Target, a GyrI-like domain-containing protein from Eubacteriales: MEGDHHIPNFWRETPQETYDKILSLANAEPKGLLGVCANFSGHEFDYFIAASTTKQDLLDLEKLEVPATTWVIFEQEGTIPDLIGGFWSEWLPSSGYRRANENYPDIEVYPDEDFLKDNSKYELWFPVEKE

Starting design, a 78-residue minibinder: MFYRLGRFPFRAVVLALSLVGGDVTEDDIETAMAEYREAEERYRRDGDDEDARREFLLLAALLFALYAAYFRRRERRR

Modelled complex:
């Protein structure tokens, strides 16, 4: 069964107290509330609502860890298609880098924890390795 | 467009949703793009409309994920 709107519904249906719990643990880069696309396998992947943390007590929340890699970070206000095209079609082909392997996620970063504020920006983080 | 590079480990607390989406097609992306553009127009008309802004960000999250799945498949085949 296709779930084209599962991700928006996931955000809408997540209770505020769950957001508060996740954000109480947020203390590291990337800073903010995160949308994470990970664990790509065939036609499947996982999506996470997340926050980056160095804390030991995770308040019974699950964790995701990946080893250090290089991230290219697009941090301007803009449309998602323009930034994605910028990475895949413009930056990456001429950069001397390749996207890292399937064990590294793509990350959407909402740096302002109250992402309803007018002046908030978001960032796109793509994992890369030198060719 | 500005970008920067940094080297970081990634460690996060997560709330997980596992997706079985099949092949993401250009039609899937085109449909999501149309919804995203409508939300963008509503938000641009009234930047104080918090509901419009929230919808725009949620559709951005959807579109980002669809493109991630789409391009990861193409990368695997190269």
């Amino acid at each position: 069964m296709e779930g084209d709107h599962h991700i928006p519904n996931f955000w809408r249906e997540t209770p505020q107290e769950t957001y508060d719990k996740i954000l109480s643990l947020a203390n590291a880069e990337p800073k903010g509330l995160l949308g994470v696309c990970a664990n790509f396998s065939g036609h499947e992947f996982d999506y996470f609502i997340a926050a980056s943390t160095t804390k030991q007590d995770l308040l019974d929340l699950e964790k995701l860890e990946v080893p250090a890699t290089t991230w290219v970070i697009f941090e301007q206000e803009g449309t998602i298609p323009d930034l994605i095209g910028g990475f895949w079609s413009e930056w990456l082909p001429s950069s001397g880098y390749r996207r890292a392997n399937e064990n590294y996620p793509d990350i959407e970063v909402y740096p302002d924890e109250d992402f309803l504020k007018d002046n908030s920006k978001y960032e796109l983080w793509f994992p890369v390795e030198k060719e | 467009m500005f970008y920067r590079l940094g080297r970081f480990p990634f460690r996060a607390v997560v709330l997980a949703l596992s997706l079985v989406g099949g092949d993401v097609t250009e039609d899937d992306i085109e449909t999501a793009m149309a919804e995203y553009r409508e939300a963008e127009e509503r938000y641009r008309r009234d930047g104080d409309d918090e509901d419009a802004r929230r919808e725009f960000l949620l559709l951005a999250a959807l579109l980002f994920a669809l493109y991630a799945a789409y391009f990861r498949r193409r990368e695997r085949r190269r």

The binder's two strands pair with target strands around Y47–A51, E62–V66 and W71–I73. Its second helix lies against target P8, W11, I80, I84 and W88, and its first helix touches the edge of the site. Nothing here is measured: all structures and effects on binding are a model's predictions. Every swap is in the binder, and each variant is built on and compared with the reference, the best design so far.

Variant 1 is F71Y, in the second helix, where F71 rests on target I84 and W88. As a result, predicted affinity increases, and this variant becomes the reference. Y71 keeps both partners, and binder G22 and R54 gain hydrogen bonds elsewhere. The local contacts do not explain the improvement.

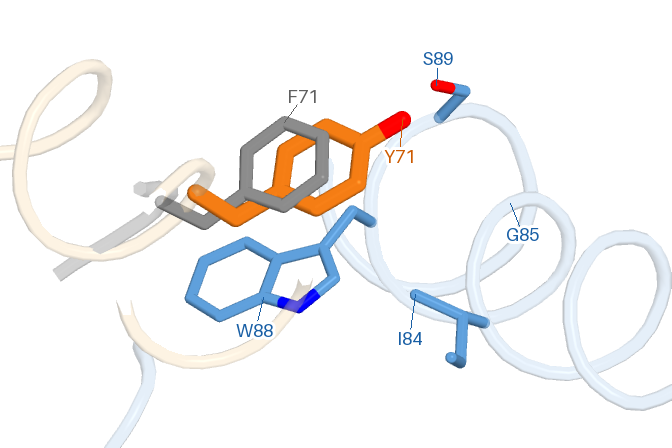
F71Y beside target I84 and W88, with the old side chain gray, the new one orange and target residues blue. These views use one predicted model apiece and draw its polar contacts as dashes; the description keeps to bonds found in a majority of the models.

Variant 2 combines L5V, L57M and L58K. First-strand L5 touches target T70, V72 and W91; in the second helix, L57 meets target Y110, F115 and L116, and L58 meets P8, W11 and R12. Predicted affinity decreases sharply, so the reference stands. V5 and M57 only graze the target, and K58 has no stable partner. Lost nonpolar packing and a positive charge near target R12 may both contribute.

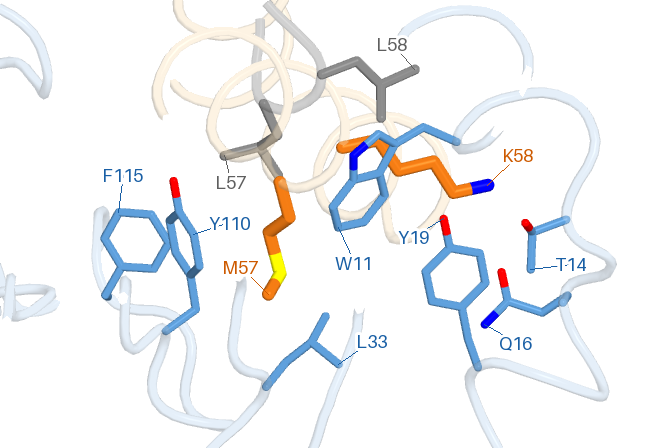
L57M and L58K with target W11, Y110 and F115.

Variant 3 carries V20D, L58A and A60D. Second-strand V20 contacts target F45, L58 covers target P8, W11 and R12, and helical A60 skims target I80, E108 and Y110. Given these swaps, the binder is predicted to bind better, and all three are kept. D20 lies against target E44, A58 retains P8, and D60 reaches I80 and hydrogen-bonds to Y110. That bond may help, although both aspartates sit near target glutamates and no swap is isolated.

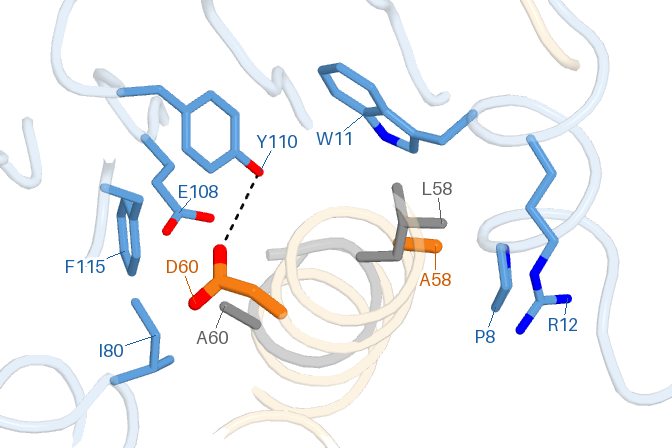
L58A and A60D with target P8, W11, E108 and Y110.

Variant 4 is M33F, in the first helix, where M33 touches target P81. With this swap, computed affinity holds, and the reference is unchanged. F33 meets the same proline, so the ring seems to add nothing at this peripheral spot.

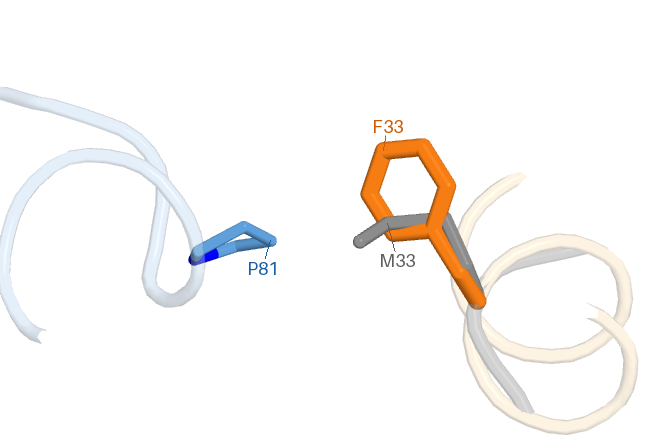
M33F beside target P81.

Variant 5 joins A12R, D60A and Y71F. Second-strand A12 pairs through its backbone with target L64, D60 bonds to target Y110, and Y71 touches target I84, G85 and W88. Relative to the reference, predicted affinity decreases greatly, and the swaps are dropped. R12 pairs with target T53 instead and approaches the like-charged K63, while binder V13 takes over L64. The strand appears to slip out of register, though losing the Y110 bond could also matter.

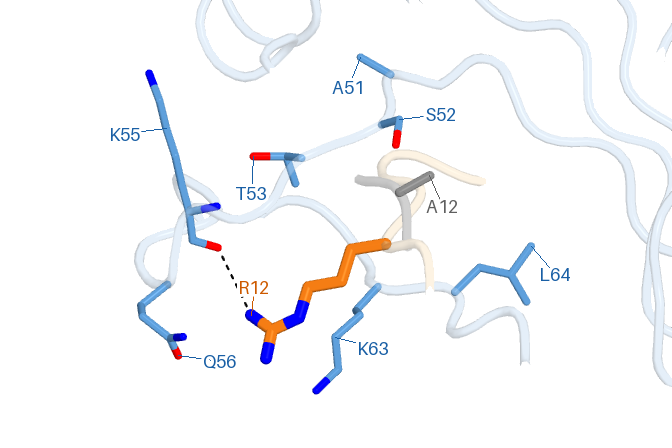
A12R with target T53, K55, K63 and L64.

Variant 6 comprises L5V, L15G and L59P. L5 touches target V72 and W91, second-strand L15 lies on target F10 and T14, and L59 brushes target R12. So altered, the binder is expected to bind much worse, and the variant is set aside. V5 makes only faint contact, G15 keeps just its backbone bond to target I49, and P59 remains marginal. Plausible causes are the missing L15 side chain and a proline disrupting the second helix.

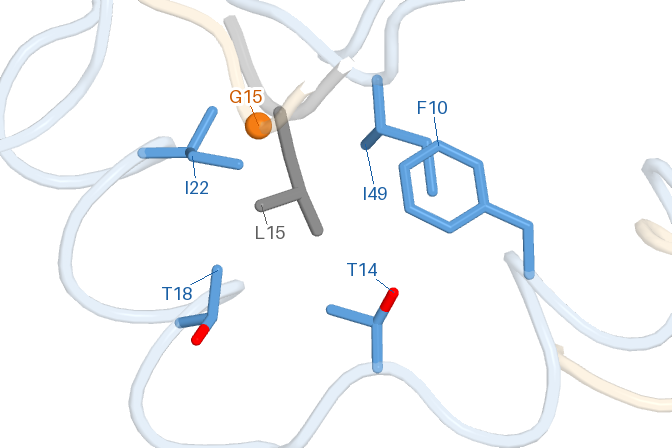
L15G with target F10, T14 and I49.

Variant 7 introduces A12S, F56Y and A65M. A12 pairs with target L64; in the second helix, F56 has no consistent partner and A65 touches target F45 and Y47. As a result, modelled affinity decreases steeply, and none is retained. S12 adds a hydrogen bond to the target L64 backbone, Y56 reaches L116, and M65 keeps only Y47. Binder F10 loses target V36 and P105, so disturbed packing nearby may outweigh the additions.

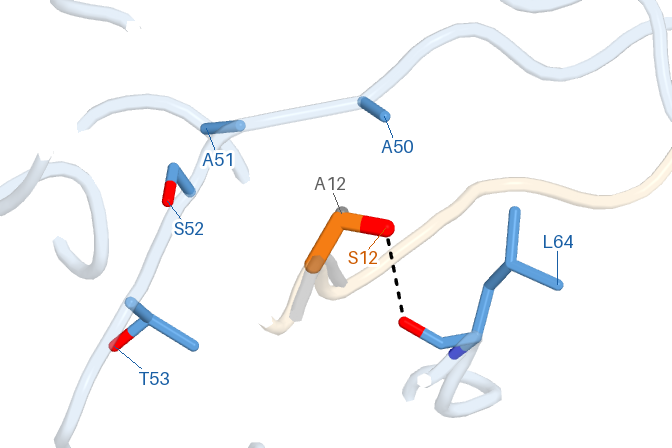
A12S with target A50, A51 and L64.

Variant 8 makes V14I, R44I and E55P. Second-strand V14 sits on target F48, A50 and E62, first-helix R44 grazes target N119, and E55 forms a salt bridge with target R12. Affinity following these swaps is predicted to fall far below that of the reference, which stays. I14 trades target A50 for K63 and L64, while I44 and P55 lack lasting contacts. The broken salt bridge, a helical proline and looser packing of binder F10 are all possible causes.

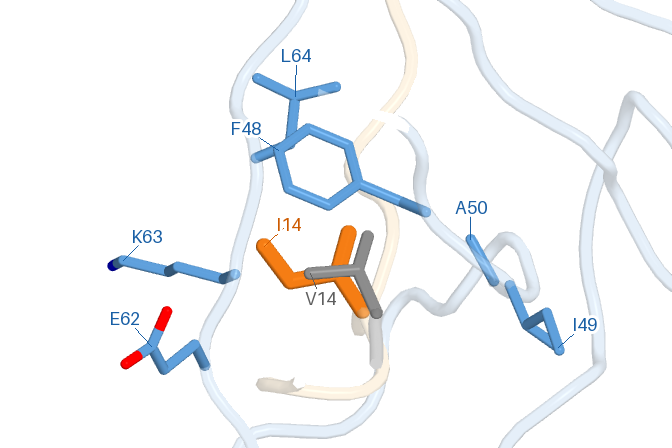
V14I with target F48, A50, K63 and L64.

Variant 9 groups F8I, P9Y and A12I around the turn between the strands. F8 lies on target W71 and W125, P9 on target A68, and A12 pairs with target L64. With these swaps the binder is predicted to bind worse, so they are discarded. I8 loses target W71, Y9 hydrogen-bonds to E65, and I12 reaches V36, A50 and V66. Binder F10 gives up target L34 and V36, suggesting that I12 may compete for its space.

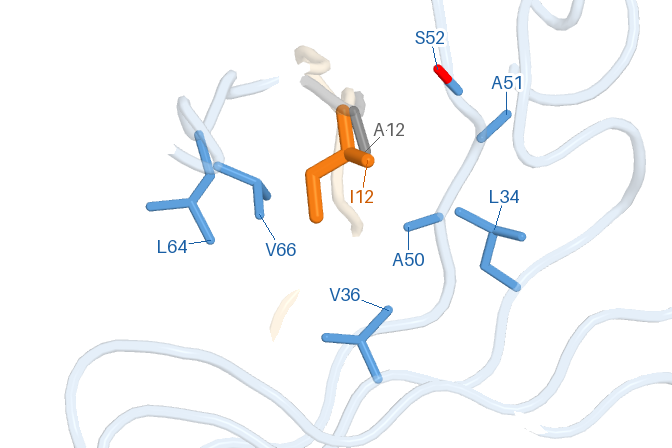
A12I with target V36, A50, L64 and V66.

Variant 10 is F10E. At the start of the second strand, F10 nestles among target P30, L34, V36, L64, V66, P105 and I107. As a result of the swap, predicted affinity decreases drastically, and F10 stays. E10 lies instead against target P67, near the like-charged E65, and the backbone bond to V66 is gone. The pocket presumably needs a large nonpolar occupant, which a carboxylate cannot replace.

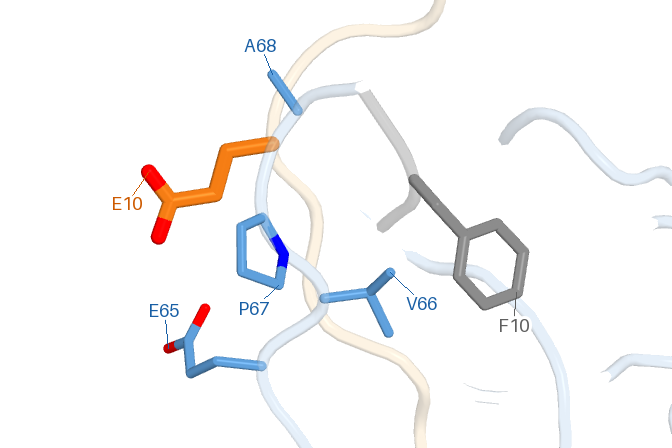
F10E with target E65, V66 and P67, the old binder laid onto the new pose.

Variant 11 is L5V alone, where the leucine touches target V72 and W91. Predicted affinity is maintained, and the reference keeps L5. The shorter valine just skirts target T70, W71 and V72. This packing thus seems dispensable, and the losses in variants 2 and 6 probably stem from their other swaps.

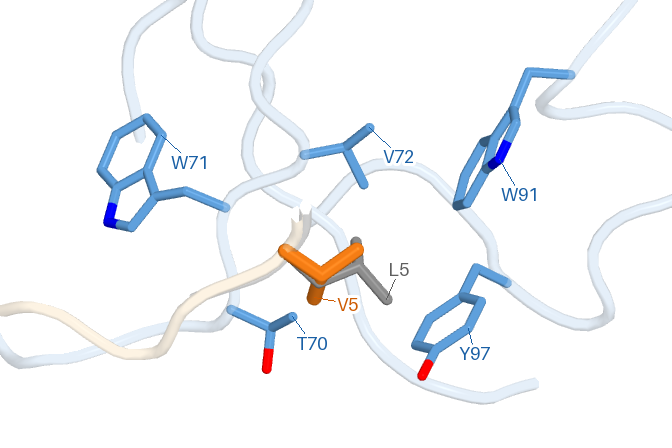
L5V with target T70, V72 and W91.

Variant 12 is Y71H, replacing the ring that lies on target I84, G85 and W88. Given histidine, the binder is expected to bind about as well, and Y71 remains. H71 touches only target W88. Tyrosine and histidine are both rings with a polar group, which may suit this spot, though the contacts do not show why.

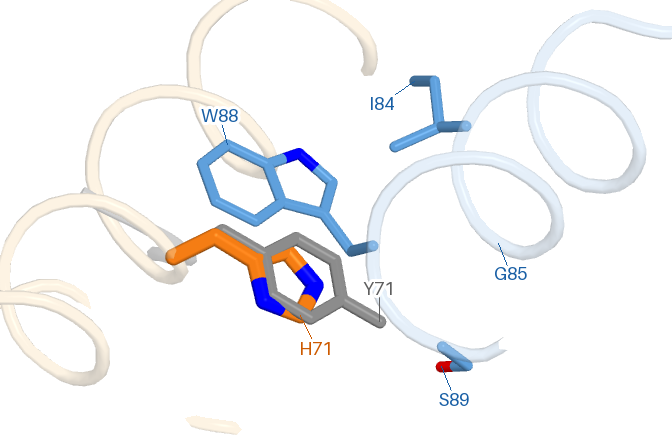
Y71H with target I84, G85 and W88.

Variant 13 brings V13G, G21L and R73Q. Second-strand V13 contacts target I22, L25, A51, L58 and L61, loop residue G21 grazes target H43, and second-helix R73 hydrogen-bonds to that histidine. As a result, computed affinity increases, making this the new reference. G13 keeps only its backbone bond to target A51, and Q73 touches H43 without a hydrogen bond. L21 meets target G3 and F45 and pairs with the H43 backbone. This added grip may offset the lost valine packing, but the swaps are not separated.

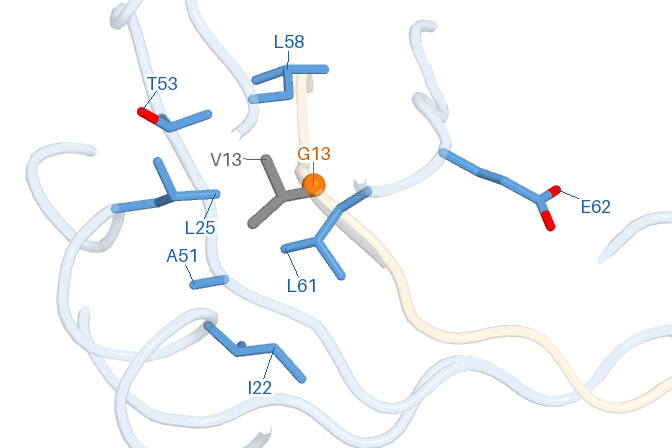
V13G with target I22, L25, A51 and L61.

Variant 14 contains A12V, F56Q and L57Y. A12 pairs with target L64, F56 now lies on target F115 and L116, and L57 on W11 and F115. Against the reference, modelled affinity decreases strongly, and the swaps are not kept. V12 adds target A50 and A51, Q56 loses F115, and Y57 gains Y110. Binder F10 again loses target L34, consistent with crowding from position 12, although the helix swaps may contribute.

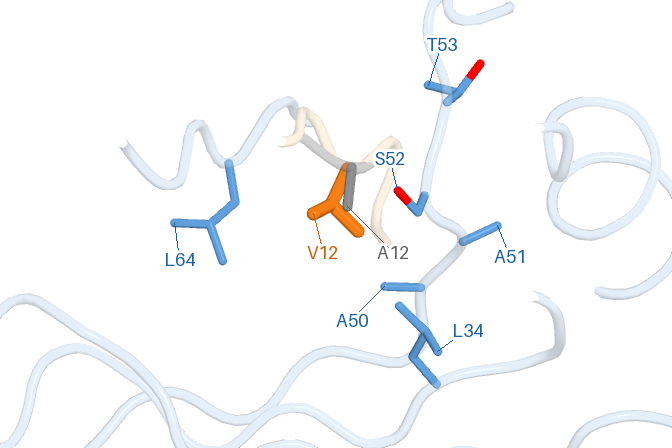
A12V with target L34, A50, A51 and L64.

Variant 15 consists of F2H, L57A and A61L. First-strand F2 touches target E77, L57 meets target W11 and F115, and helical A61 also meets W11. With these swaps the binder is predicted to bind worse, leaving the reference in place. H2 makes only glancing contacts, A57 touches target L116, and L61 spreads over W11, Y110 and F115. Moving the leucine one helical turn may not make up for losses elsewhere, including the salt bridge from binder R11 to target E65.

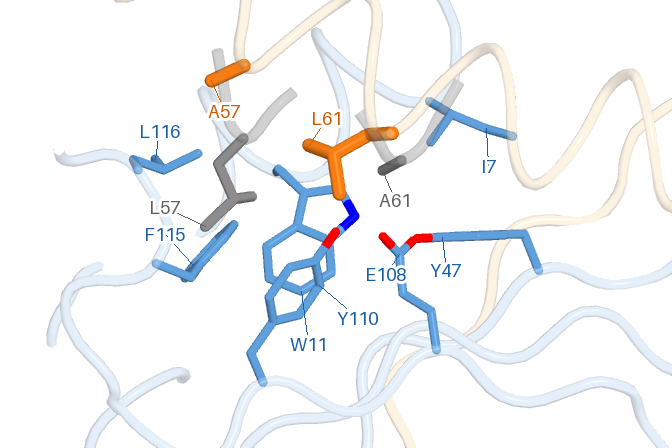
A61L and L57A with target W11, Y110, F115 and L116.

Variant 16 applies F10N, E55D and L62Q. F10 fills its nonpolar pocket, E55 pairs with target R12, and second-helix L62 touches target D4 and P8. As a result, predicted affinity decreases, and the variant is dropped. N10 retains only target V66, D55 preserves the salt bridge, and Q62 keeps P8. The vacated pocket is the likeliest cause, in line with F10E.

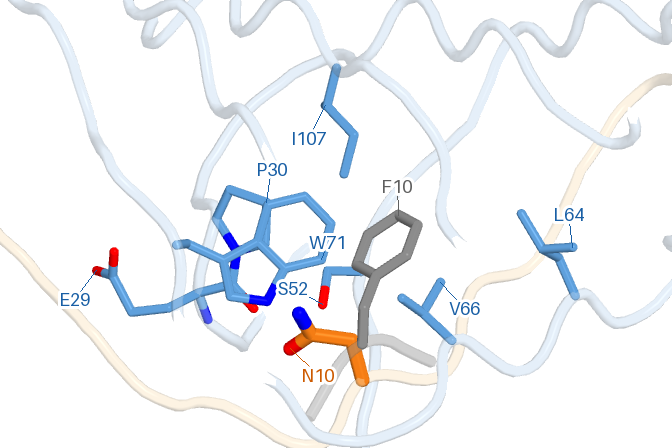
F10N with target P30, L64, V66 and I107.

The best design is variant 13, which carries V13G, V20D, G21L, L58A, A60D, F71Y and R73Q and is predicted to bind far better than the start: MFYRLGRFPFRAGVLALSLDLGDVTEDDIETAMAEYREAEERYRRDGDDEDARREFLALDALLFALYAAYYRQRERRR

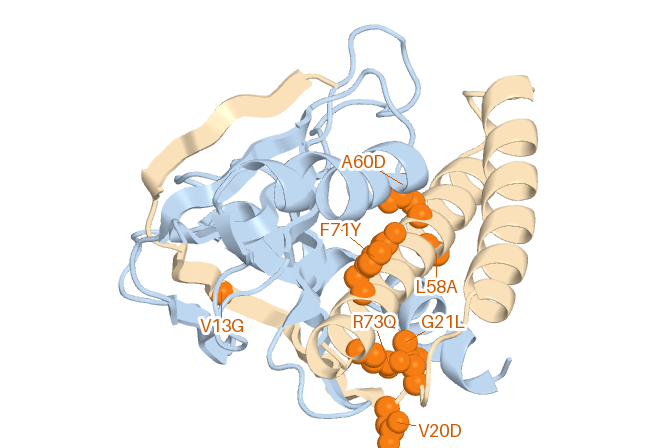
The final complex, target pale blue and binder pale orange, with side chains that differ from the start as orange spheres.

The predictions favor a binder whose strands stay in register with the target's and whose F10 fills the pocket lined by target L34, V36, V66 and I107. Binder position 12 appears to need alanine, since every replacement fares worse, though always alongside other swaps. Favored designs also keep nonpolar L15 on target F10, L57 on target W11 and F115, and an acid at 55 facing target R12. Binder F64 lies against target C37, I84 and I107 but is never varied.

At position 71, the predictions favor tyrosine or histidine against target W88. Binder D60, bonded to target Y110, and L21, on target F45, belong to favorable combinations, while positions 5 and 33 tolerate the nonpolar alternatives tried. The predictions argue most clearly against charged or polar residues at binder position 10 and, less certainly, against glycine at 15, lysine at 58 and proline in the second helix.